The starting design is an antibody Fv that sits against an ArsR family transcriptional regulator from the bacterial candidate phyla, with its heavy chain making most of the contact. None of the binders here has been made or tested, so every structure and binding effect is a prediction.

Target: MSLAFKALSDPIRREILKKLKKRDLTPSELGLHFPISGPSLSHHLNILKTANLISADKQGQKIIYSLNTTVFYEILNNFLEGFK

Starting design: VH: EVQLVESGAEVKKPGASVKVSCKASGYNFTDFGMHWVRQAPGQRLEWMGWIGDFPGYTKYSQKFQDRVTITRDTSASTAYMELSSLRSEDTAIYYCARQLLSGIPRRGYSDDEDSEYWGQGTLVTVSS VL: QSALTQPASVSGSPGQSITISCTGTSSDVGGYEYISWFQQHPGKAPKLMLYDASNRPSGVSSRFSGSKSGNTASLTISGLQAEDEADYYCSSELPGARRVFGGGTKLTVL

Co-folded model of the target and the binder:
């Protein structure tokens, strides 16, 4: 199973991606929207980052996550091409 | 324009329940969570709980978790807070507050999402 | 359970700057504190003045500024005006959507 399919299989991770579509967010800002522990959130973010669906950018002491839109749409397009 | 309109004042007896509604307009209701906060006369603000924009997610203050239930009806753009087993100490103004979307907006999204809008408050009086 | 400590009252004269402090402990609120400040006039709902310690929402005057250092956040109001007389609350938001309020500070404009 590809890393992308594993990353997208969880409803929390899909909601994280939905939020990152609208705004670039720190882990603290993301954590405000999910009733899960900090370690649980970090685990989800690691899975998404390992699949290259999100990027982490250091700005001073903060880490800002953003959706990797090129990769996200490439994964979707490759999936859809498989049904042509 | 964003508005949160709460239901009218209520007078209750000890042991009863109250359900306060909060009707939202002027934004996409399903994109935001909602906090519930109360304030007894002359007292500090007190957080009661939250319902997320992700279905099925709620979080309650430890103080209220045995008595509070927060729900929403997305088809009516309305959030609800129900407090059971009322006591005289529950006399307060009850507020709903739309959870803000902080962070850096990407293209096409407005900065009215970085504001927290509050309802006008609902006075609940519990007297014997 | 966690408490944020604010002074009970502060006062200032028109045109002055004043600062309201908000102190918590890292053990009480965790490592990902997200501090907000609210203004409340009598009989009115609170209004968000600052989020994430220093960010102003749209429509909030630049006379309101904020900072955070260690376990202490500060709200500064410059050019104090009569309409600034209100109660001010700090709030901490934690991962998992939890929120804690300070005890409030009454600002009097003399």
């Amino acid at each position: 199973m590809s890393l992308a399919f594993k990353a997208l299989s969880d409803p929390i991770r899909r909601e994280i991606l939905k939020k990152l579509k609208k705004r670039d967010l720190t882990p603290s800002e993301l954590g405000l929207h999910f009733p899960i522990s900090g370690p649980s959130l970090s685990h989800h973010l690691n899975i998404l980052k390992t699949a290259n669906l999100i990027s982490a950018d250091k700005q001073g002491q903060k880490i800002i996550y953003s959706l990797n839109t090129t990769v996200f749409y490439e994964i979707l397009n490759n999936f859809l091409e498989g049904f042509k | 324009e964003v508005q949160l309109v709460e239901s009218g004042a209520e007078v209750k007896k000890p042991g009863a329940s109250v359900k306060v509604s909060c009707k939202a307009s002027g934004y996409n209701f399903t994109d935001f969570g909602m906090h519930w906060v109360r304030q007894a006369p002359g007292q500090r603000l007190e957080w009661m709980g939250w319902i997320g924009d992700f279905p099925g997610y709620t979080k309650y203050s430890q103080k209220f978790q045995d008595r509070v239930t927060i729900t929403r009806d997305t088809s009516a753009s309305t959030a609800y807070m129900e407090l059971s087993s009322l006591r005289s100490e529950d006399t307060a103004i009850y507020y709903c507050a739309r959870q803000l979307l902080s962070g850096i907006p990407r293209r096409g999204y407005s900065d009215d999402e970085d504001s927290e809008y509050w309802g006008q408050g609902t006075l609940v009086t519990v007297s014997s | 359970q966690s408490a944020l400590t604010q002074p009970a009252s502060v006062s200032g004269s028109p045109g002055q700057s004043i600062t309201i402090s908000c102190t918590g402990t890292s053990s009480d609120v965790g490592g990902y504190e997200y501090i907000s400040w609210f203004q409340q006039h009598p009989g009115k709902a609170p209004k968000l003045m600052l989020y994430d310690a220093s960010n102003r929402p749209s429509g909030v005057s630049s006379r309101f500024s904020g900072s955070k250092s260690g376990n202490t956040a500060s709200l500064t109001i410059s050019g104090l005006q009569a309409e600034d007389e209100a109660d001010y609350y700090c709030s901490s938001e934690l991962p998992g959507a939890r929120r804690v309020f300070g005890g409030g500070t009454k600002l009097t404009v003399l």

Numbering runs sequentially along each chain, not by an antibody scheme. The long heavy CDR3 lies along target Lys21 to Asp24. In heavy CDR2, Asp53 pairs with target Lys19, while Trp50, Phe54 and Tyr57 cover a patch that includes target Pro11, Ile12, His33 and Pro35. The light chain meets target Glu29, Gly31 and Leu32. Each variant is built on and compared with the best design so far, called the template.

With heavy p.Asp53Ser and p.Ile104Phe in place, predicted binding falls sharply. Serine cannot keep the salt bridge to target Lys19, and phenylalanine adds bulk where the heavy backbone bonds to target Asp24. Either could hurt, but the variant has no reliable modelled position to inspect.

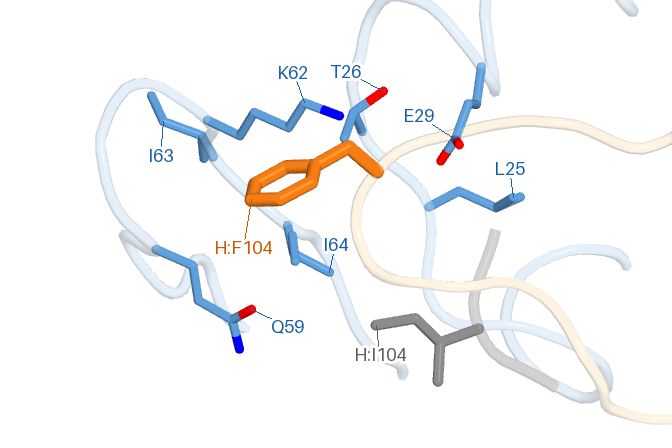
Heavy p.Ile104Phe is laid onto the template's pose, with the old side chain gray, the new one orange, and target residues including Leu25, Thr26 and Ile64 blue. Here and below, any dashes link polar atoms that lie close in one sampled model; only those that persist from model to model count as bonds in the text.

After heavy p.Phe54Trp and light p.Tyr32Arg, binding to the target is predicted to be reduced. The larger heavy-chain ring keeps target Glu15 but loses Pro11, suggesting a poorer fit. Light position 32 has no consistent contact before or after, though an indirect effect remains possible.

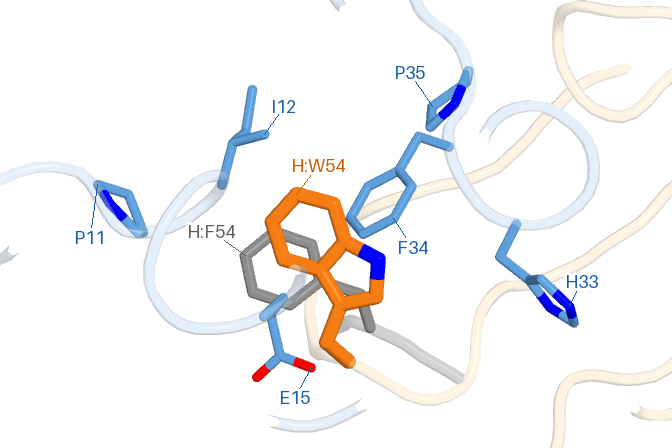
Heavy p.Phe54Trp appears with target Pro11, Ile12 and Glu15.

The heavy p.Gly103Glu and light p.Glu93Trp variant, set against the template, is a much weaker predicted binder. Light position 93 still touches target Leu32. The backbone at heavy 103 switches its hydrogen bond from target Arg23 to Glu29, and the loop loses backbone bonds to target Lys22 and Asp24. Placing an acid beside target Glu29 may add repulsion.

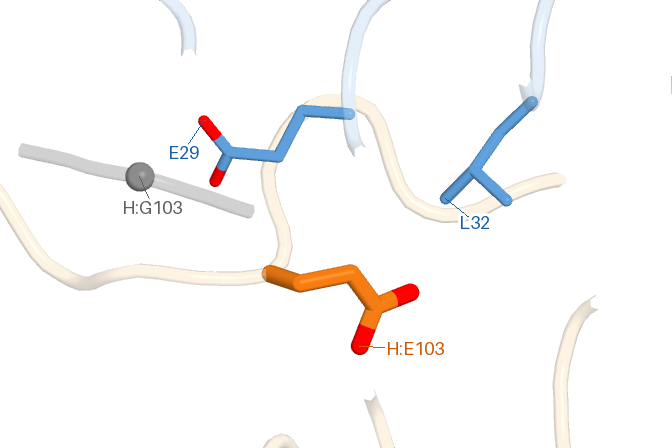
Heavy p.Gly103Glu is shown near target Glu29 and Leu32, with the template laid onto the new pose.

Under heavy p.Asp53Asn and p.Tyr57Leu, computed affinity moves far downward. Asparagine lacks the charge that paired with target Lys19, and leucine lacks the broad ring that rested on target Ile12 and Pro35. The complex cannot be modelled with confidence, so both explanations are inferences.

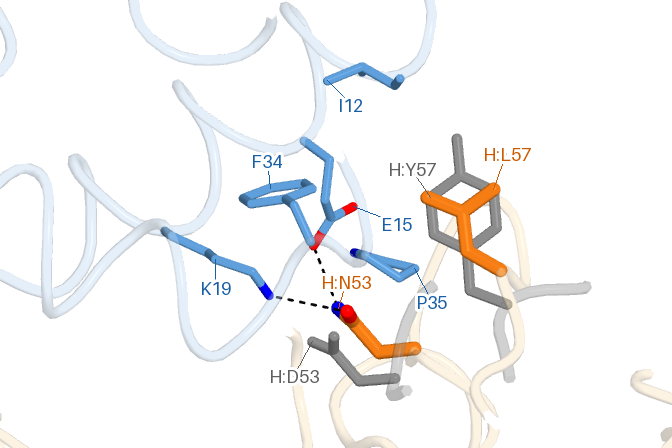
Heavy p.Tyr57Leu and p.Asp53Asn appear with target Ile12, Glu15, Lys19, Phe34 and Pro35.

The binding prediction for heavy p.Tyr57Asn and light p.Pro95Asp is a large loss. A small polar side chain seems ill suited to the nonpolar surface of target Ile12 and Pro35. The light proline only grazed target Gly31, but may have shaped its loop. Again, no dependable arrangement emerges.

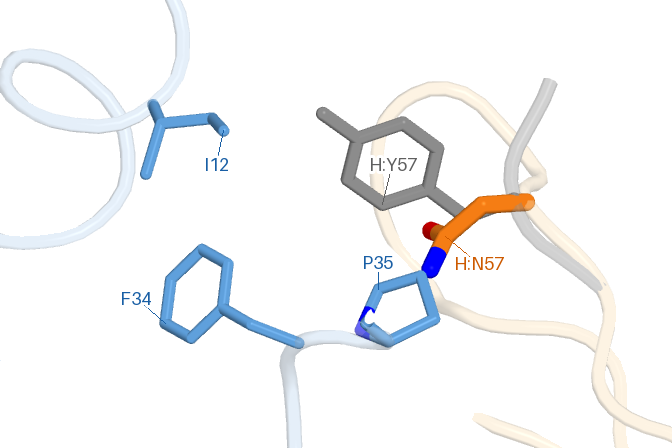
Heavy p.Tyr57Asn is laid onto the template's pose beside target Ile12, Phe34 and Pro35.

Predicted binding after light p.Tyr34Phe and p.Ala97Pro is better than the template's. Without its hydroxyl, the light ring keeps target Glu29 and Leu32 and adds Ser28. Proline rests against target Leu32, which alanine only brushed, and heavy Tyr57 gains target Phe34. Closer nonpolar packing may explain the gain, and both replacements enter the template.

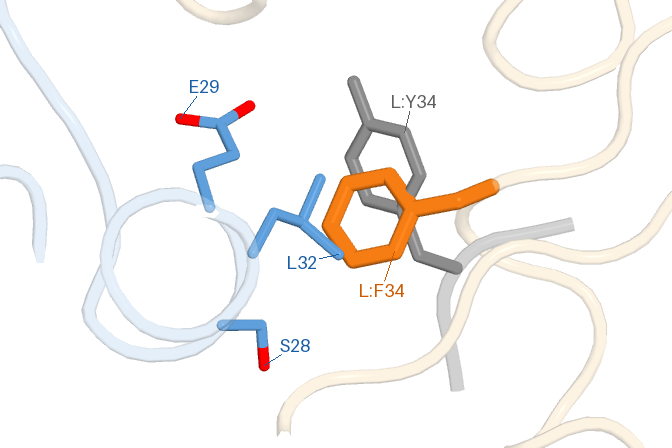
Light p.Tyr34Phe appears with target Ser28, Glu29 and Leu32.

With light p.Phe34Tyr and p.Glu93Tyr in place, modelled binding falls. The restored light Tyr34 makes hydrogen bonds to target Thr26 and the Glu29 backbone but leaves Leu32, which light position 93 still touches. The new bonds apparently do not offset the altered packing, although neither replacement is isolated.

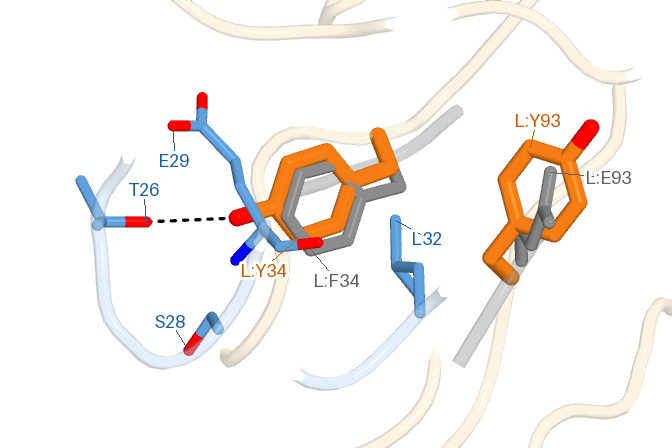
Light p.Phe34Tyr and p.Glu93Tyr appear with target Thr26, Ser28, Glu29 and Leu32.

After heavy p.Gly103Ser and p.Ile104Val, expected binding is reduced. Both positions now bond to target Glu29, abandoning Arg23 and Asp24. Heavy Arg106 also loses target Lys21 and its backbone bond to Lys22, suggesting that the loop settles less favorably.

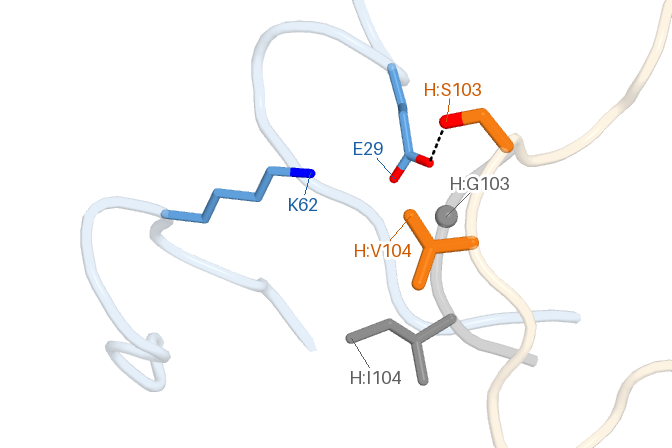
Heavy p.Ile104Val and p.Gly103Ser are shown near target Glu29 and Lys62, with the template laid onto the new pose.

The heavy p.Gly103His and p.Pro105Gln variant is predicted to be roughly equivalent to the template, which is kept. Both positions let go of target Arg23, and the loop's backbone bonds to target Lys22 and Asp24 disappear. Histidine bonds through its backbone to target Glu29 and leans on Leu32. That extra packing may compensate, so glycine is not strictly required here.

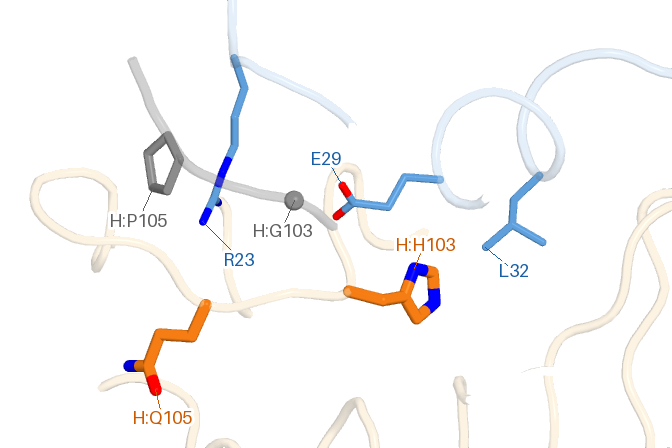
Heavy p.Gly103His and p.Pro105Gln are shown near target Arg23, Glu29 and Leu32, with the template laid onto the new pose.

Under heavy p.Trp50Ser and p.Arg106Tyr, predicted affinity drops steeply. Serine gives up the tryptophan's contacts with target His33 and Pro35. Arginine lay along target Lys21 to Arg23 and formed a salt bridge with Asp24, whereas tyrosine merely rests against Asp24. Two footholds erode together, so their shares of the loss are unknown.

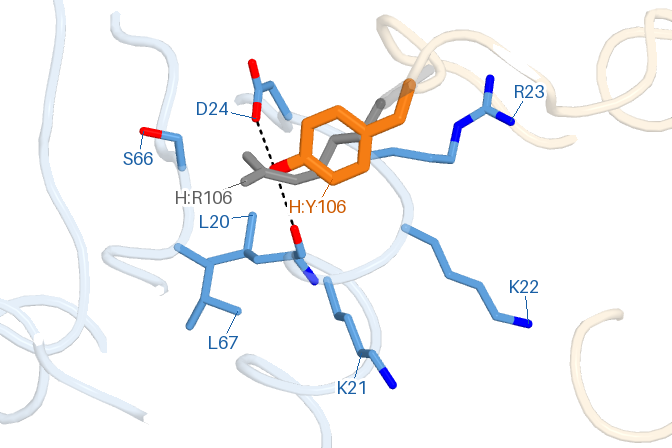
Heavy p.Arg106Tyr appears with target Leu20 through Asp24, Ser66 and Leu67.

The binding prediction for heavy p.Trp50Phe and light p.Pro97Tyr is essentially no change, and the template stays. The smaller heavy ring loses target His33 and Pro35, while the light tyrosine reaches target His33, keeps Leu32 and bonds to its backbone. One chain may be making up for the other.

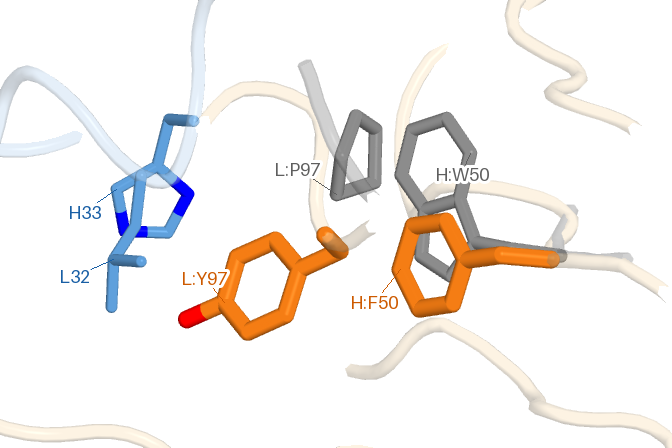
Light p.Pro97Tyr and heavy p.Trp50Phe are shown near target Leu32 and His33, with the template laid onto the new pose.

Computed binding after heavy p.Phe54Leu and p.Ile104Asp is better than the template's. Leucine keeps target Pro11 and Glu15 and adds Ile12, perhaps because a branched chain fits there more closely than a ring. Aspartate hardly meets the target and loses the backbone bond to target Asp24, but heavy Arg107 forms one instead. Both replacements are carried forward.

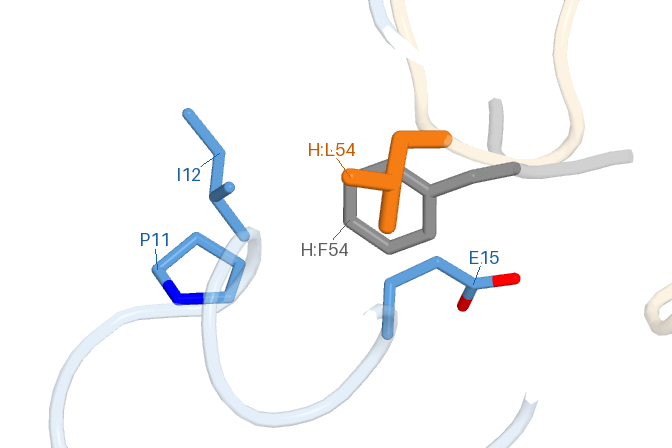
Heavy p.Phe54Leu appears with target Pro11, Ile12 and Glu15.

With heavy p.Gly103Asp and p.Arg107Lys in place, predicted binding falls a long way. Aspartate loses the backbone bond to target Arg23 and finds no lasting partner. Lysine still touches target Asp24, but lacks arginine's backbone bond there and its contacts with target Gln59 and Ile64. Keeping the charge does not preserve these contacts, at least alongside the new acid.

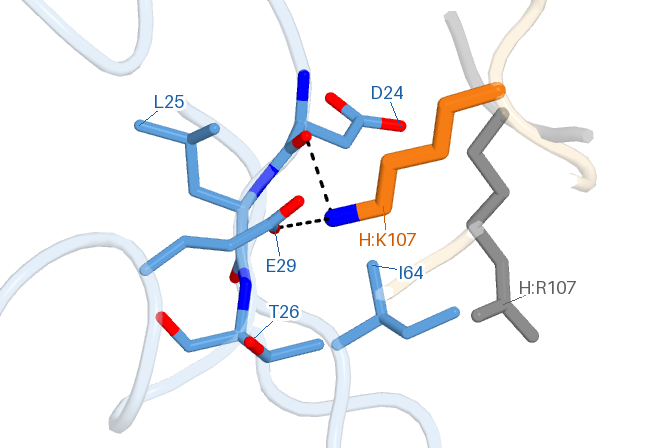
Heavy p.Arg107Lys is shown near target Asp24, Thr26 and Ile64, with the template laid onto the new pose.

After heavy p.Leu54Asn and p.Ser102Arg, predicted binding is improved, and both join the template. The binder shifts on the target. Asparagine trades leucine's packing for a backbone hydrogen bond to target Lys19, while heavy Asp53 is no longer close to the like-charged target Glu15. Arginine gives up a backbone bond to target Arg23 but spans Glu29 and Leu32, and heavy Asp104 gains a backbone bond to target Asp24. Wider reach and better charge matching may both help.

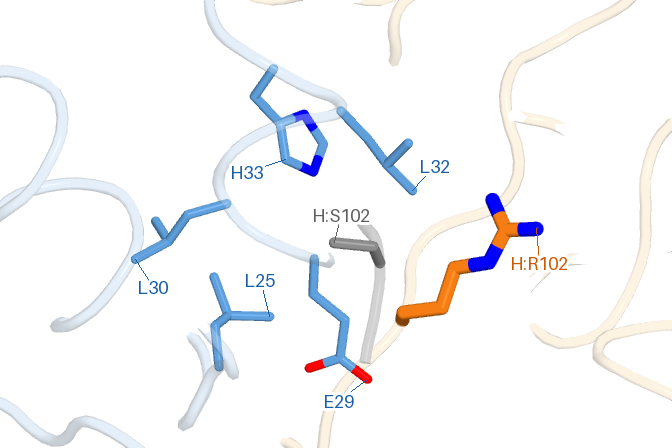
Heavy p.Ser102Arg appears with target Leu25, Glu29, Leu32 and His33.

The heavy p.Arg102Asn and light p.Pro95Ala variant, set against the template, is a far weaker predicted binder. Asparagine keeps target Glu29 but loses Leu32, and alanine keeps target Gly31 but loses Ser28. Heavy CDR3 also sheds some contacts with target Lys21 and Arg23, so the shorter side chains may loosen the fit beyond their own positions.

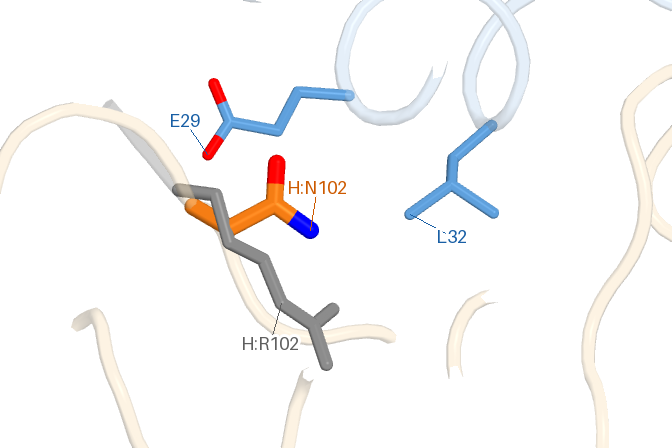
Heavy p.Arg102Asn appears with target Glu29 and Leu32.

The best design carries heavy p.Phe54Asn, p.Ser102Arg and p.Ile104Asp with light p.Tyr34Phe and p.Ala97Pro. It is predicted to bind far better than the start, through a confidently modelled interface.

Final design: VH: EVQLVESGAEVKKPGASVKVSCKASGYNFTDFGMHWVRQAPGQRLEWMGWIGDNPGYTKYSQKFQDRVTITRDTSASTAYMELSSLRSEDTAIYYCARQLLRGDPRRGYSDDEDSEYWGQGTLVTVSS VL: QSALTQPASVSGSPGQSITISCTGTSSDVGGYEFISWFQQHPGKAPKLMLYDASNRPSGVSSRFSGSKSGNTASLTISGLQAEDEADYYCSSELPGPRRVFGGGTKLTVL

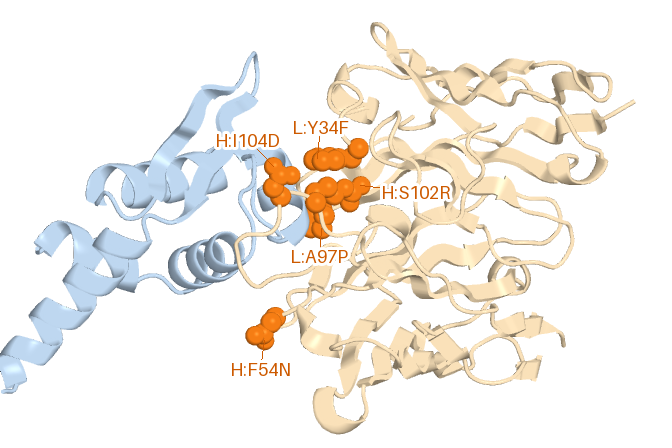
The whole final complex shows the target in pale blue, the binder in pale orange, and side chains that differ from the start as orange spheres.

Because the replacements come in pairs, preferences at single positions remain inferences. The predictions favor surrounding target Leu32 with a nonpolar ring at light 34, proline at light 97 and a long, positive side chain at heavy 102 that also lies against target Glu29. They favor keeping an acid at heavy 53 for target Lys19, aromatics at heavy 50 and 57 for the patch around target Pro35, and arginines at heavy 106 and 107 near target Asp24. Heavy 54 appears more adaptable, with leucine and asparagine each part of a predicted gain, and heavy 104 accepts aspartate.

The predictions disfavor variants with an acid at heavy 103, where glycine is the safer choice, along with those that enlarge heavy 54, put an aromatic at light 93 or remove light Pro95. Overall, they favor close packing around target Leu32 and Pro35, with matched charges and backbone hydrogen bonds along target Lys19 to Asp24.